# Antibody replacements against a DUF1805 protein

The target is the DUF1805 domain-containing protein from Massilicoli timonensis.

Target sequence: MKTMQLHGEYFIAVTIRLPHNEIRLITCTHGILCTAQFSVSFTQEHRSQCVMAIVEQGDSFEELLESQIISCTAAAAAKGITVGMSGEEALFGMFS

Starting Fv, with heavy and light chains each numbered sequentially: VH: EVQLQQSGTVLARPGASVKMSCEASGYTLTSSLMHWLKKRPGQGLEWIGTIVLSNGETSYNQRFKGKAKLTAVTSTSTAYMELSSLTNEDSAVYYCTRPDSTRRSAFSLAYWGQGTTLTVSS VL: DIQMTQTTSSLSASLGDRVTISCRASQDIRNRLTWYQQKPDGTVKLLIYYTDNLESGVPSRFSGSGSGTDYSLTISNLEQEDVANYFCQQSHGGIYTFGGGTKLEIK

In silico complex, binder last:
Amino acid sequence: MKTMQLHGEYFIAVTIRLPHNEIRLITCTHGILCTAQFSVSFTQEHRSQCVMAIVEQGDSFEELLESQIISCTAAAAAKGITVGMSGEEALFGMFS
Amino acid sequence: EVQLQQSGTVLARPGASVKMSCEASGYTLTSSLMHWLKKRPGQGLEWIGTIVLSNGETSYNQRFKGKAKLTAVTSTSTAYMELSSLTNEDSAVYYCTRPDSTRRSAFSLAYWGQGTTLTVSS
Amino acid sequence: DIQMTQTTSSLSASLGDRVTISCRASQDIRNRLTWYQQKPDGTVKLLIYYTDNLESGVPSRFSGSGSGTDYSLTISNLEQEDVANYFCQQSHGGIYTFGGGTKLEIK
């Protein structure tokens, strides 16, 4: 886990190393930016309680931040986060 | 090569509903988003909304909520837009577009359908 | 909504000229600006994405610049095939708005 700073705010960048794969996510106290692969680990009930924005792939943290989100939880949508935002825009939307 | 084939010209009466289609072919694995746009003569393009083809998630321009409904059938790579309660203001050419799936270019409309003309007249 | 303004609706220039087309946003769009070329037959081609990135297959005489609210498309060494409508698009916040376009003619 590494601390990441973007525009004066702090996030935690996480790499999960698996056999033949790596999963990356960026998290803070307000929510999670992750990949579709990681998101399937949550039940529908857990997702309804969590502010999550989901991109298709995240082979680097830059890709997570610069890619379009393809899904978000109801809690994220309540904060104005929508599909088509960049990951970075979604992360900052979580602070609202 | 990505190609977007839209359904043909539609003539409709006020108050009716229409459903038009956009079929994607070619290299489709790199992007799952599709956007719908409206073009009226003498006016700029308007974004209607976006659908994620892989999961059906949508985002709408607030001005088109209740007017447009976006759906998709993943198995045929086909998106649909239904316009309801038609008025003369809905007469326009409608485009489907897709981005390239790479990072910053994903926010640009790299592939365009040929357009579907809708004419609403009484 | 973020409004995109292209104050010049038409532009006339000579072969070999250098022309600049402007696009202004009503608020900061953080370089999320795309330029398109629409030919008279209605086909649309992506030219420049994310302010200054040239799309594959686009001639290097096209370039983009800008930041904040002010953006430009520059066409150097104008050719006959450049007769088209040029319009900008912003994508900040996953919401798309478009400029009204600038028609380029060769005199």

Nothing here is measured in an experiment, and all structures and changes in binding are computed predictions.

## The heavy-chain loops and their light-chain neighbours

Trial 1 makes the replacement heavy R103H, and computed binding stays level. Arg103, in CDR-H3, hydrogen-bonds to target Ser60, whereas histidine rests against target Glu63. One modest contact may simply substitute for another. The starting design remains the baseline.

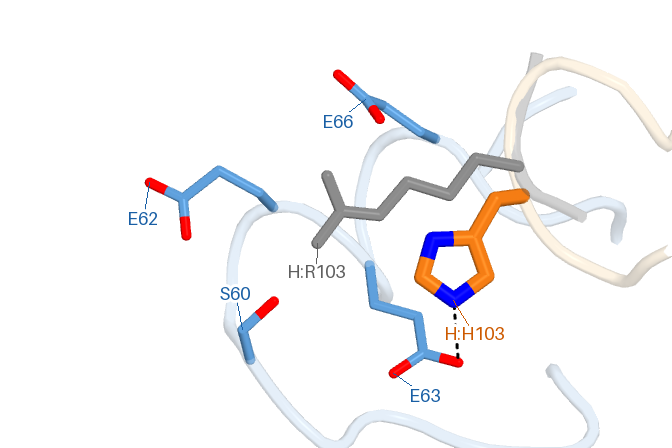
Heavy R103H near target Ser60, Glu62, Glu63 and Glu66, with the old side chain gray, the new one orange and target residues blue. In every panel, a dashed line is a polar contact in that particular model; only those that persist from model to model count as bonds in the text.

Trial 2 combines heavy L33M, V52Y and A106K, and is predicted to bind far worse. In the baseline, heavy Leu33 and Ala106 lie against target Gln68, while heavy Val52, in CDR-H2, meets the hydrophobic target pair Ile70 and Val83. Longer side chains could crowd these spots, but the variant cannot be placed reliably, so its contacts are unknown.

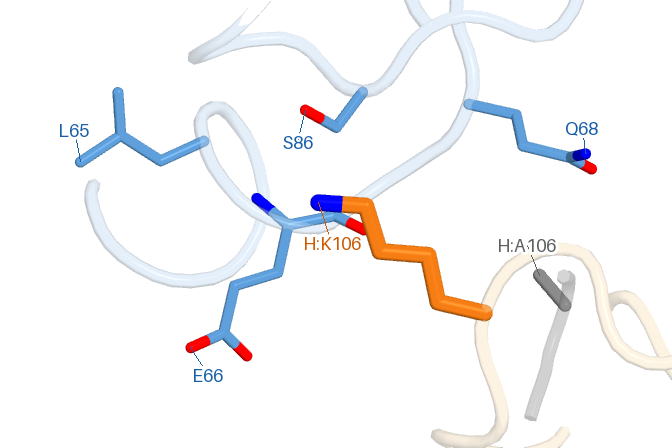
Heavy A106K, laid onto the baseline pose, near target Leu65, Glu66, Gln68 and Ser86.

Trial 3 tests heavy V52I, E57L and F107Y. The predicted effect is strongly negative. Leucine cannot keep the hydrogen bond from Glu57 to target Ser71, and tyrosine adds a hydroxyl to a ring that sits among target Ser67, Gln68, Met85 and Ser86. No dependable pose emerges to separate these changes from the extra carbon at position 52.

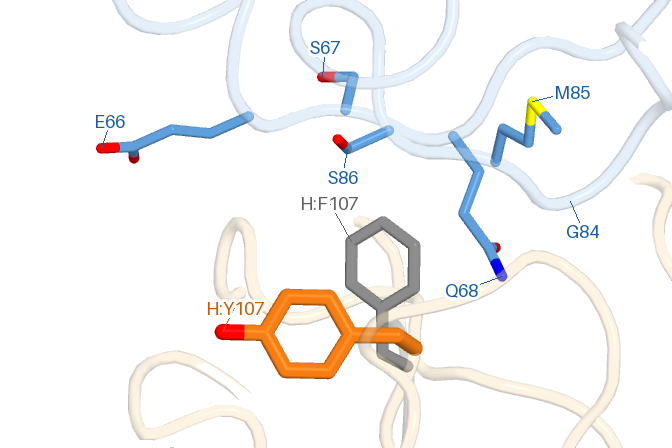
Heavy F107Y, laid onto the baseline pose, near target Ser67, Gln68, Met85 and Ser86.

With heavy V52F alone, in trial 4, computed binding goes down sharply. The pose is again uncertain, but this time the loss belongs to one replacement. The space beside target Ile70 and Val83 probably fits valine and cannot take an aromatic ring, hydrophobic though both are.

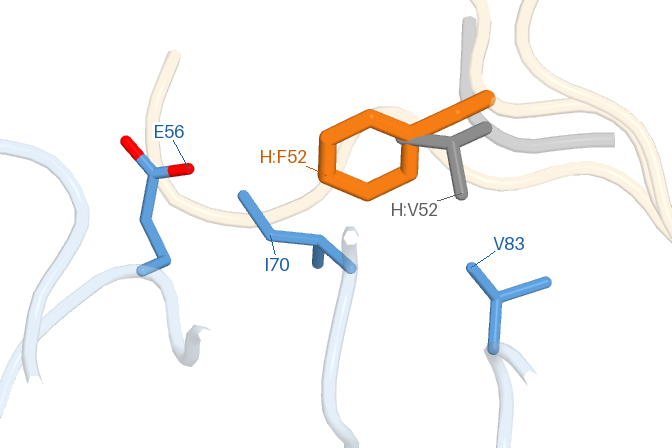
Heavy V52F, laid onto the baseline pose, near target Glu56, Ile70 and Val83.

Trial 5 joins heavy V52L and N55Q with light Y96H, and is predicted to bind much worse. In the baseline, Asn55 hydrogen-bonds to the backbone of target Ile70, and Tyr96 to target Gln68. Changing their reach could break both bonds, though there is no trustworthy pose to check. All four variants that enlarge Val52 fare similarly, which suggests a size limit there.

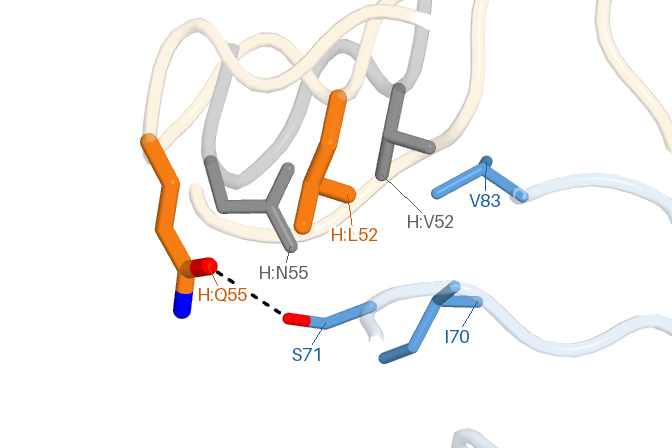
Heavy V52L and N55Q near target Ile70, Ser71 and Val83.

## CDR-H3 and the light chain, from target Glu66 to Glu89

Trial 6 makes heavy F107H with light R32Q and G94S, and the predicted effect is large and negative. His107 gains a hydrogen bond to target Gln68 but gives up phenylalanine's packing against target Ser67 and Met85. Neutral Gln32 loses the salt bridge to target Glu89, Ser94 makes no lasting contact, and the backbone of light Gly93 also releases Glu89. Weaker pairing with that carboxylate is a plausible cause, although no replacement is isolated. The baseline is still the starting design.

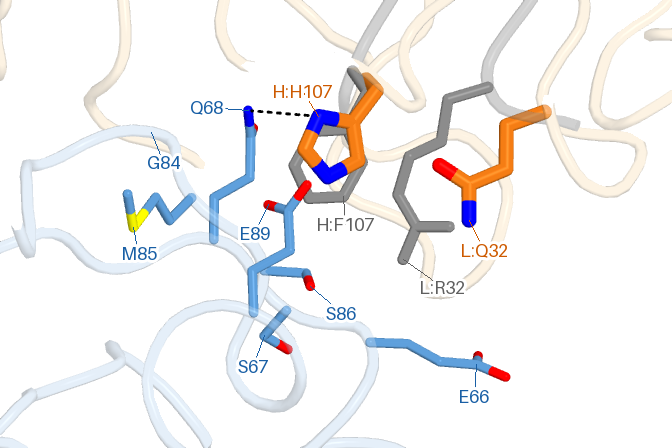
Heavy F107H and light R32Q near target Ser67, Gln68, Met85, Ser86 and Glu89.

In trial 7, light H92S, computed binding goes up. His92, in CDR-L3, hydrogen-bonds to target Glu89, which the smaller serine only grazes. Heavy Phe107 also loses its contact with target Ser67. These losses do not explain the gain, but the variant becomes the baseline.

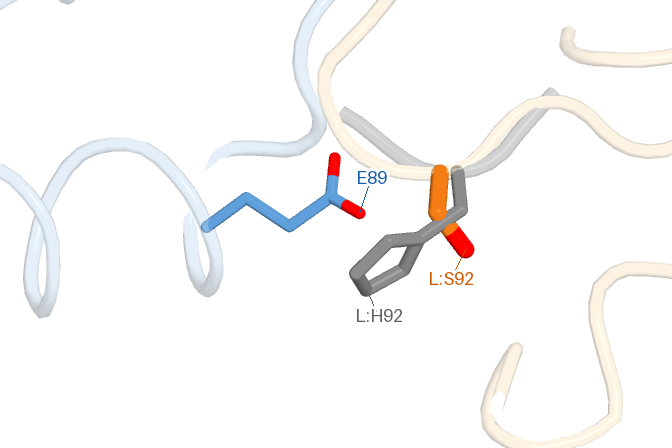
Light H92S beside target Glu89.

Trial 8 adds heavy S31Y with light S91R and G94P, and is predicted to bind about as well as the baseline. Neither serine has a lasting target contact, whereas Tyr31 leans on target Glu56 and Arg91 forms a salt bridge to target Glu89 and a hydrogen bond to the target Gly84 backbone. Pro94 loses glycine's faint contacts, and light Gly93 loses its bond to Glu89. Gains and losses may cancel, and the replacements are not kept.

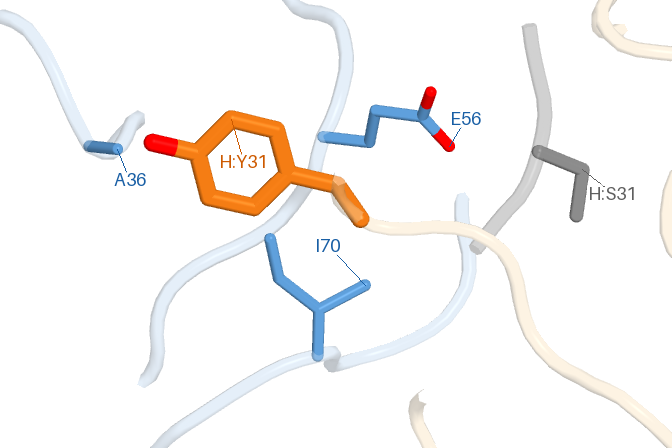
Heavy S31Y near target Ala36, Glu56 and Ile70, with the old binder laid onto the new pose.

Trial 9 pairs light S91R and G94P with heavy R104G. The predicted effect is positive. Arg91 again reaches target Gly84 and Glu89, its guanidinium suiting both a backbone carbonyl and a carboxylate, while Pro94 only brushes Glu89. Gly104 gives up arginine's salt bridge to target Glu66. Elsewhere, heavy Ser32, Leu33 and Ser59 gain contacts with target Glu56, Ile70 and Val83 respectively, and light Gly93 and Tyr96 lose hydrogen bonds.

Glycine may let CDR-H3 settle more comfortably, but this trial also differs from trial 8 in lacking S31Y, so the credit is uncertain. All three replacements enter the baseline.

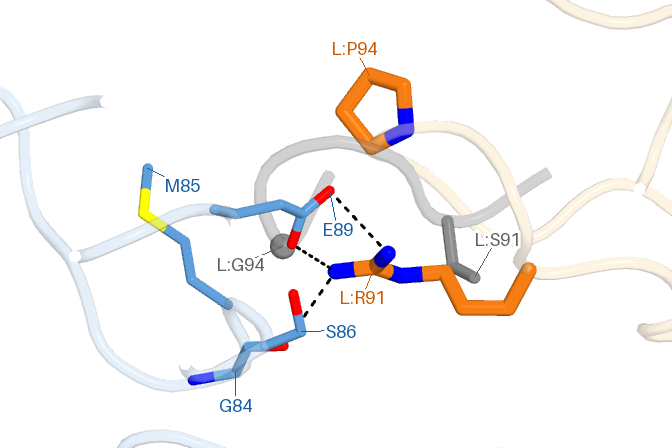
Light S91R and G94P near target Gly84, Met85, Ser86 and Glu89.

Trial 10 tests heavy S101R and F107H with light Y50S, and computed binding is essentially unchanged. None of the new residues holds a target contact, so Phe107's packing against target Gln68 and Ser86 is gone. New contacts elsewhere, including a salt bridge from light Arg30 to target Glu88, may compensate. Histidine at 107 is thus tolerated in this setting, which cautions against blaming it alone for trial 6. The baseline stays.

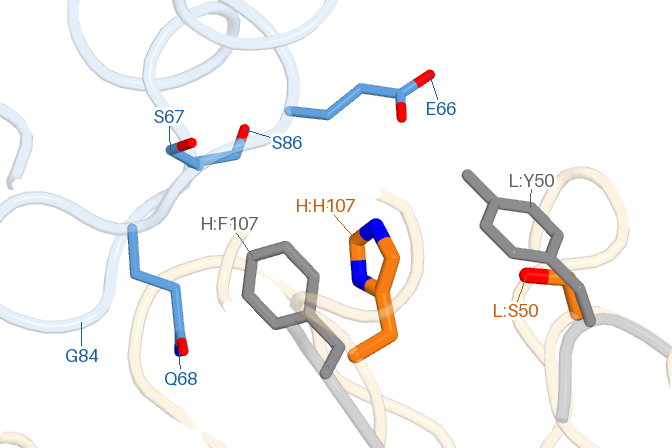
Heavy F107H and light Y50S near target Glu66, Ser67, Gln68, Gly84 and Ser86.

For heavy A106I, in trial 11, the predicted effect is neutral. Isoleucine keeps alanine's backbone hydrogen bond to target Gln68 and adds packing against that residue and target Ser86. However, heavy Leu33 and Ser59 lose packing and light Arg32 loses a salt bridge to target Glu66, perhaps offsetting the local gain. Alanine is retained.

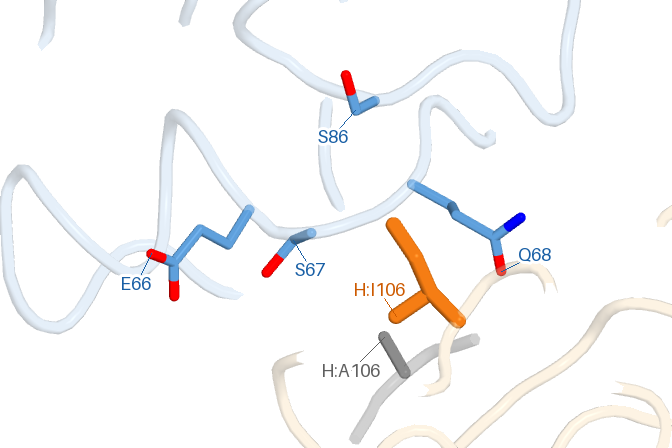
Heavy A106I near target Glu66, Ser67, Gln68 and Ser86.

## Around target Glu56, Ile70 and Val83

Trial 12 combines heavy S31Y, E57L and D100R, and is predicted to bind better. Tyr31, in CDR-H1, trades serine's hydrogen bond to target Glu56 for packing against target Glu56 and Ile70. Leu57 keeps glutamate's contact with target Val83 and adds target Ser71, putting a nonpolar side chain beside a hydrophobic patch. Position 100 has no lasting contact before or after, though reversing its charge may suit this acidic surface.

The pose also shifts. Heavy Thr102 gains hydrogen bonds to target Glu56 and the Gln68 backbone, and heavy Ser59 to target Thr82, while heavy Ser32 and Ala106 lose theirs. No single replacement can claim the gain, and all three join the baseline.

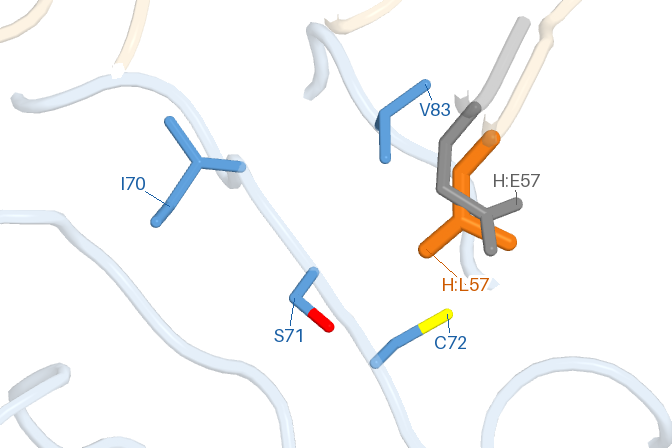
Heavy E57L near target Ile70, Ser71, Cys72 and Val83.

Trial 13 makes heavy L57F and G104T with light S92D, and computed binding holds steady. Phe57 covers target Ser71 and Val83 as leucine does, suggesting more room here than at position 52. The backbone hydrogen bond from position 104 moves from target Ser67 to Gln68, and Asp92, like serine, only skims target Glu89. Nothing is carried forward.

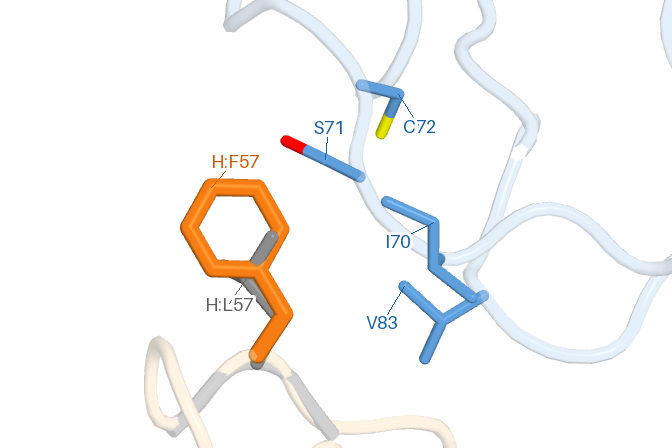
Heavy L57F near target Ile70, Ser71, Cys72 and Val83.

In trial 14, heavy L33H and R103K with light S92P, computed binding goes down. Arg103 forms salt bridges to both target Asp59 and Glu63, while lysine, with its smaller charged group, keeps only the first. His33 adds contacts with target Ile69 and Ile70, but heavy Thr102 loses its packing on Ile70. Pro92 remains marginal to target Glu89. The lost bridge may matter, as may a polar ring at 33 or a stiffer CDR-L3. The baseline is kept.

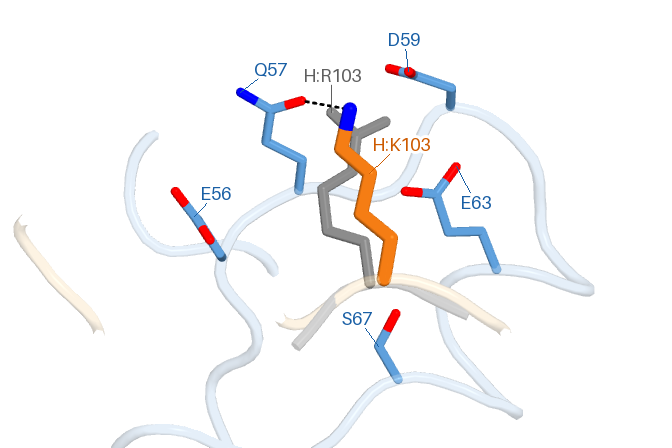
Heavy R103K near target Glu56, Gln57, Asp59, Glu63 and Ser67.

Trial 15 tests heavy Y31R and G104S with light S92Y, and is predicted to bind about the same. Arg31 keeps tyrosine's contact with target Glu56 but not Ile70, and the Ser104 backbone bonds to target Gln68 in place of Ser67. Tyr92 finds no lasting partner, and heavy Phe107 leaves target Ser86. These changes appear to cost little overall, and the baseline stands.

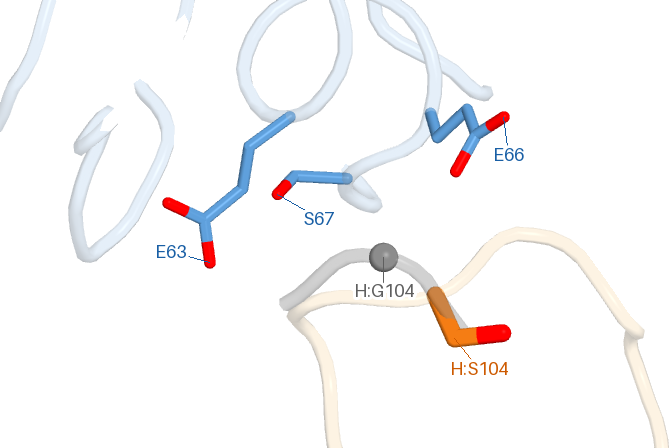
Heavy G104S near target Glu63, Glu66 and Ser67.

## The whole interface

The best design comes from trial 12 and carries heavy S31Y, E57L, D100R and R104G with light S91R, H92S and G94P. It is predicted to bind far better than the start, with a confidently modelled interface.

Final sequences: VH: EVQLQQSGTVLARPGASVKMSCEASGYTLTYSLMHWLKKRPGQGLEWIGTIVLSNGLTSYNQRFKGKAKLTAVTSTSTAYMELSSLTNEDSAVYYCTRPRSTRGSAFSLAYWGQGTTLTVSS VL: DIQMTQTTSSLSASLGDRVTISCRASQDIRNRLTWYQQKPDGTVKLLIYYTDNLESGVPSRFSGSGSGTDYSLTISNLEQEDVANYFCQQRSGPIYTFGGGTKLEIK

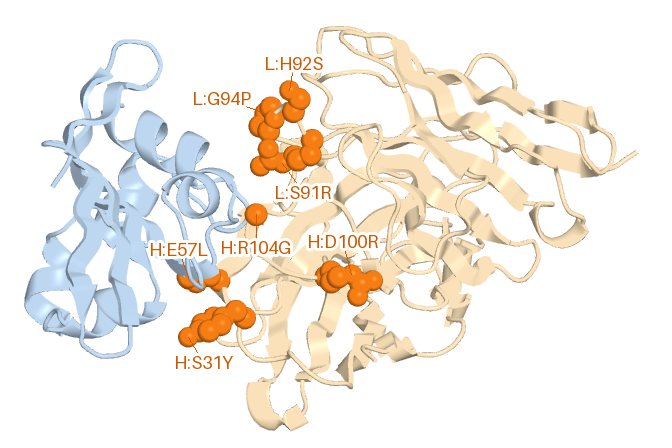
The final complex, with the target pale blue, the binder pale orange and side chains that differ from the start as orange spheres.

The predictions favor a binder that covers target Ile70 and Val83 with hydrophobic groups of suitable size: a compact valine at heavy 52, leucine or phenylalanine at heavy 57 and, less strictly, tyrosine at heavy 31. Small polar residues at heavy 55, 59 and 102 supply hydrogen bonds around this patch, while heavy Leu33 and Phe107 rest against target Gln68.

At the acidic edges, the favored design uses arginine, with heavy 103 bridging target Asp59 and Glu63 and light 91 pairing with target Glu89. Positive charge is not needed everywhere, since small neutral residues serve at heavy 104. Most of these preferences come from grouped replacements, and serine at light 92 is the only gain seen in isolation.

The clearest thing to avoid is enlarging heavy Val52. More tentatively, the predictions disfavor weakening the salt bridges of light Arg32 or, in the final pose, heavy Arg103.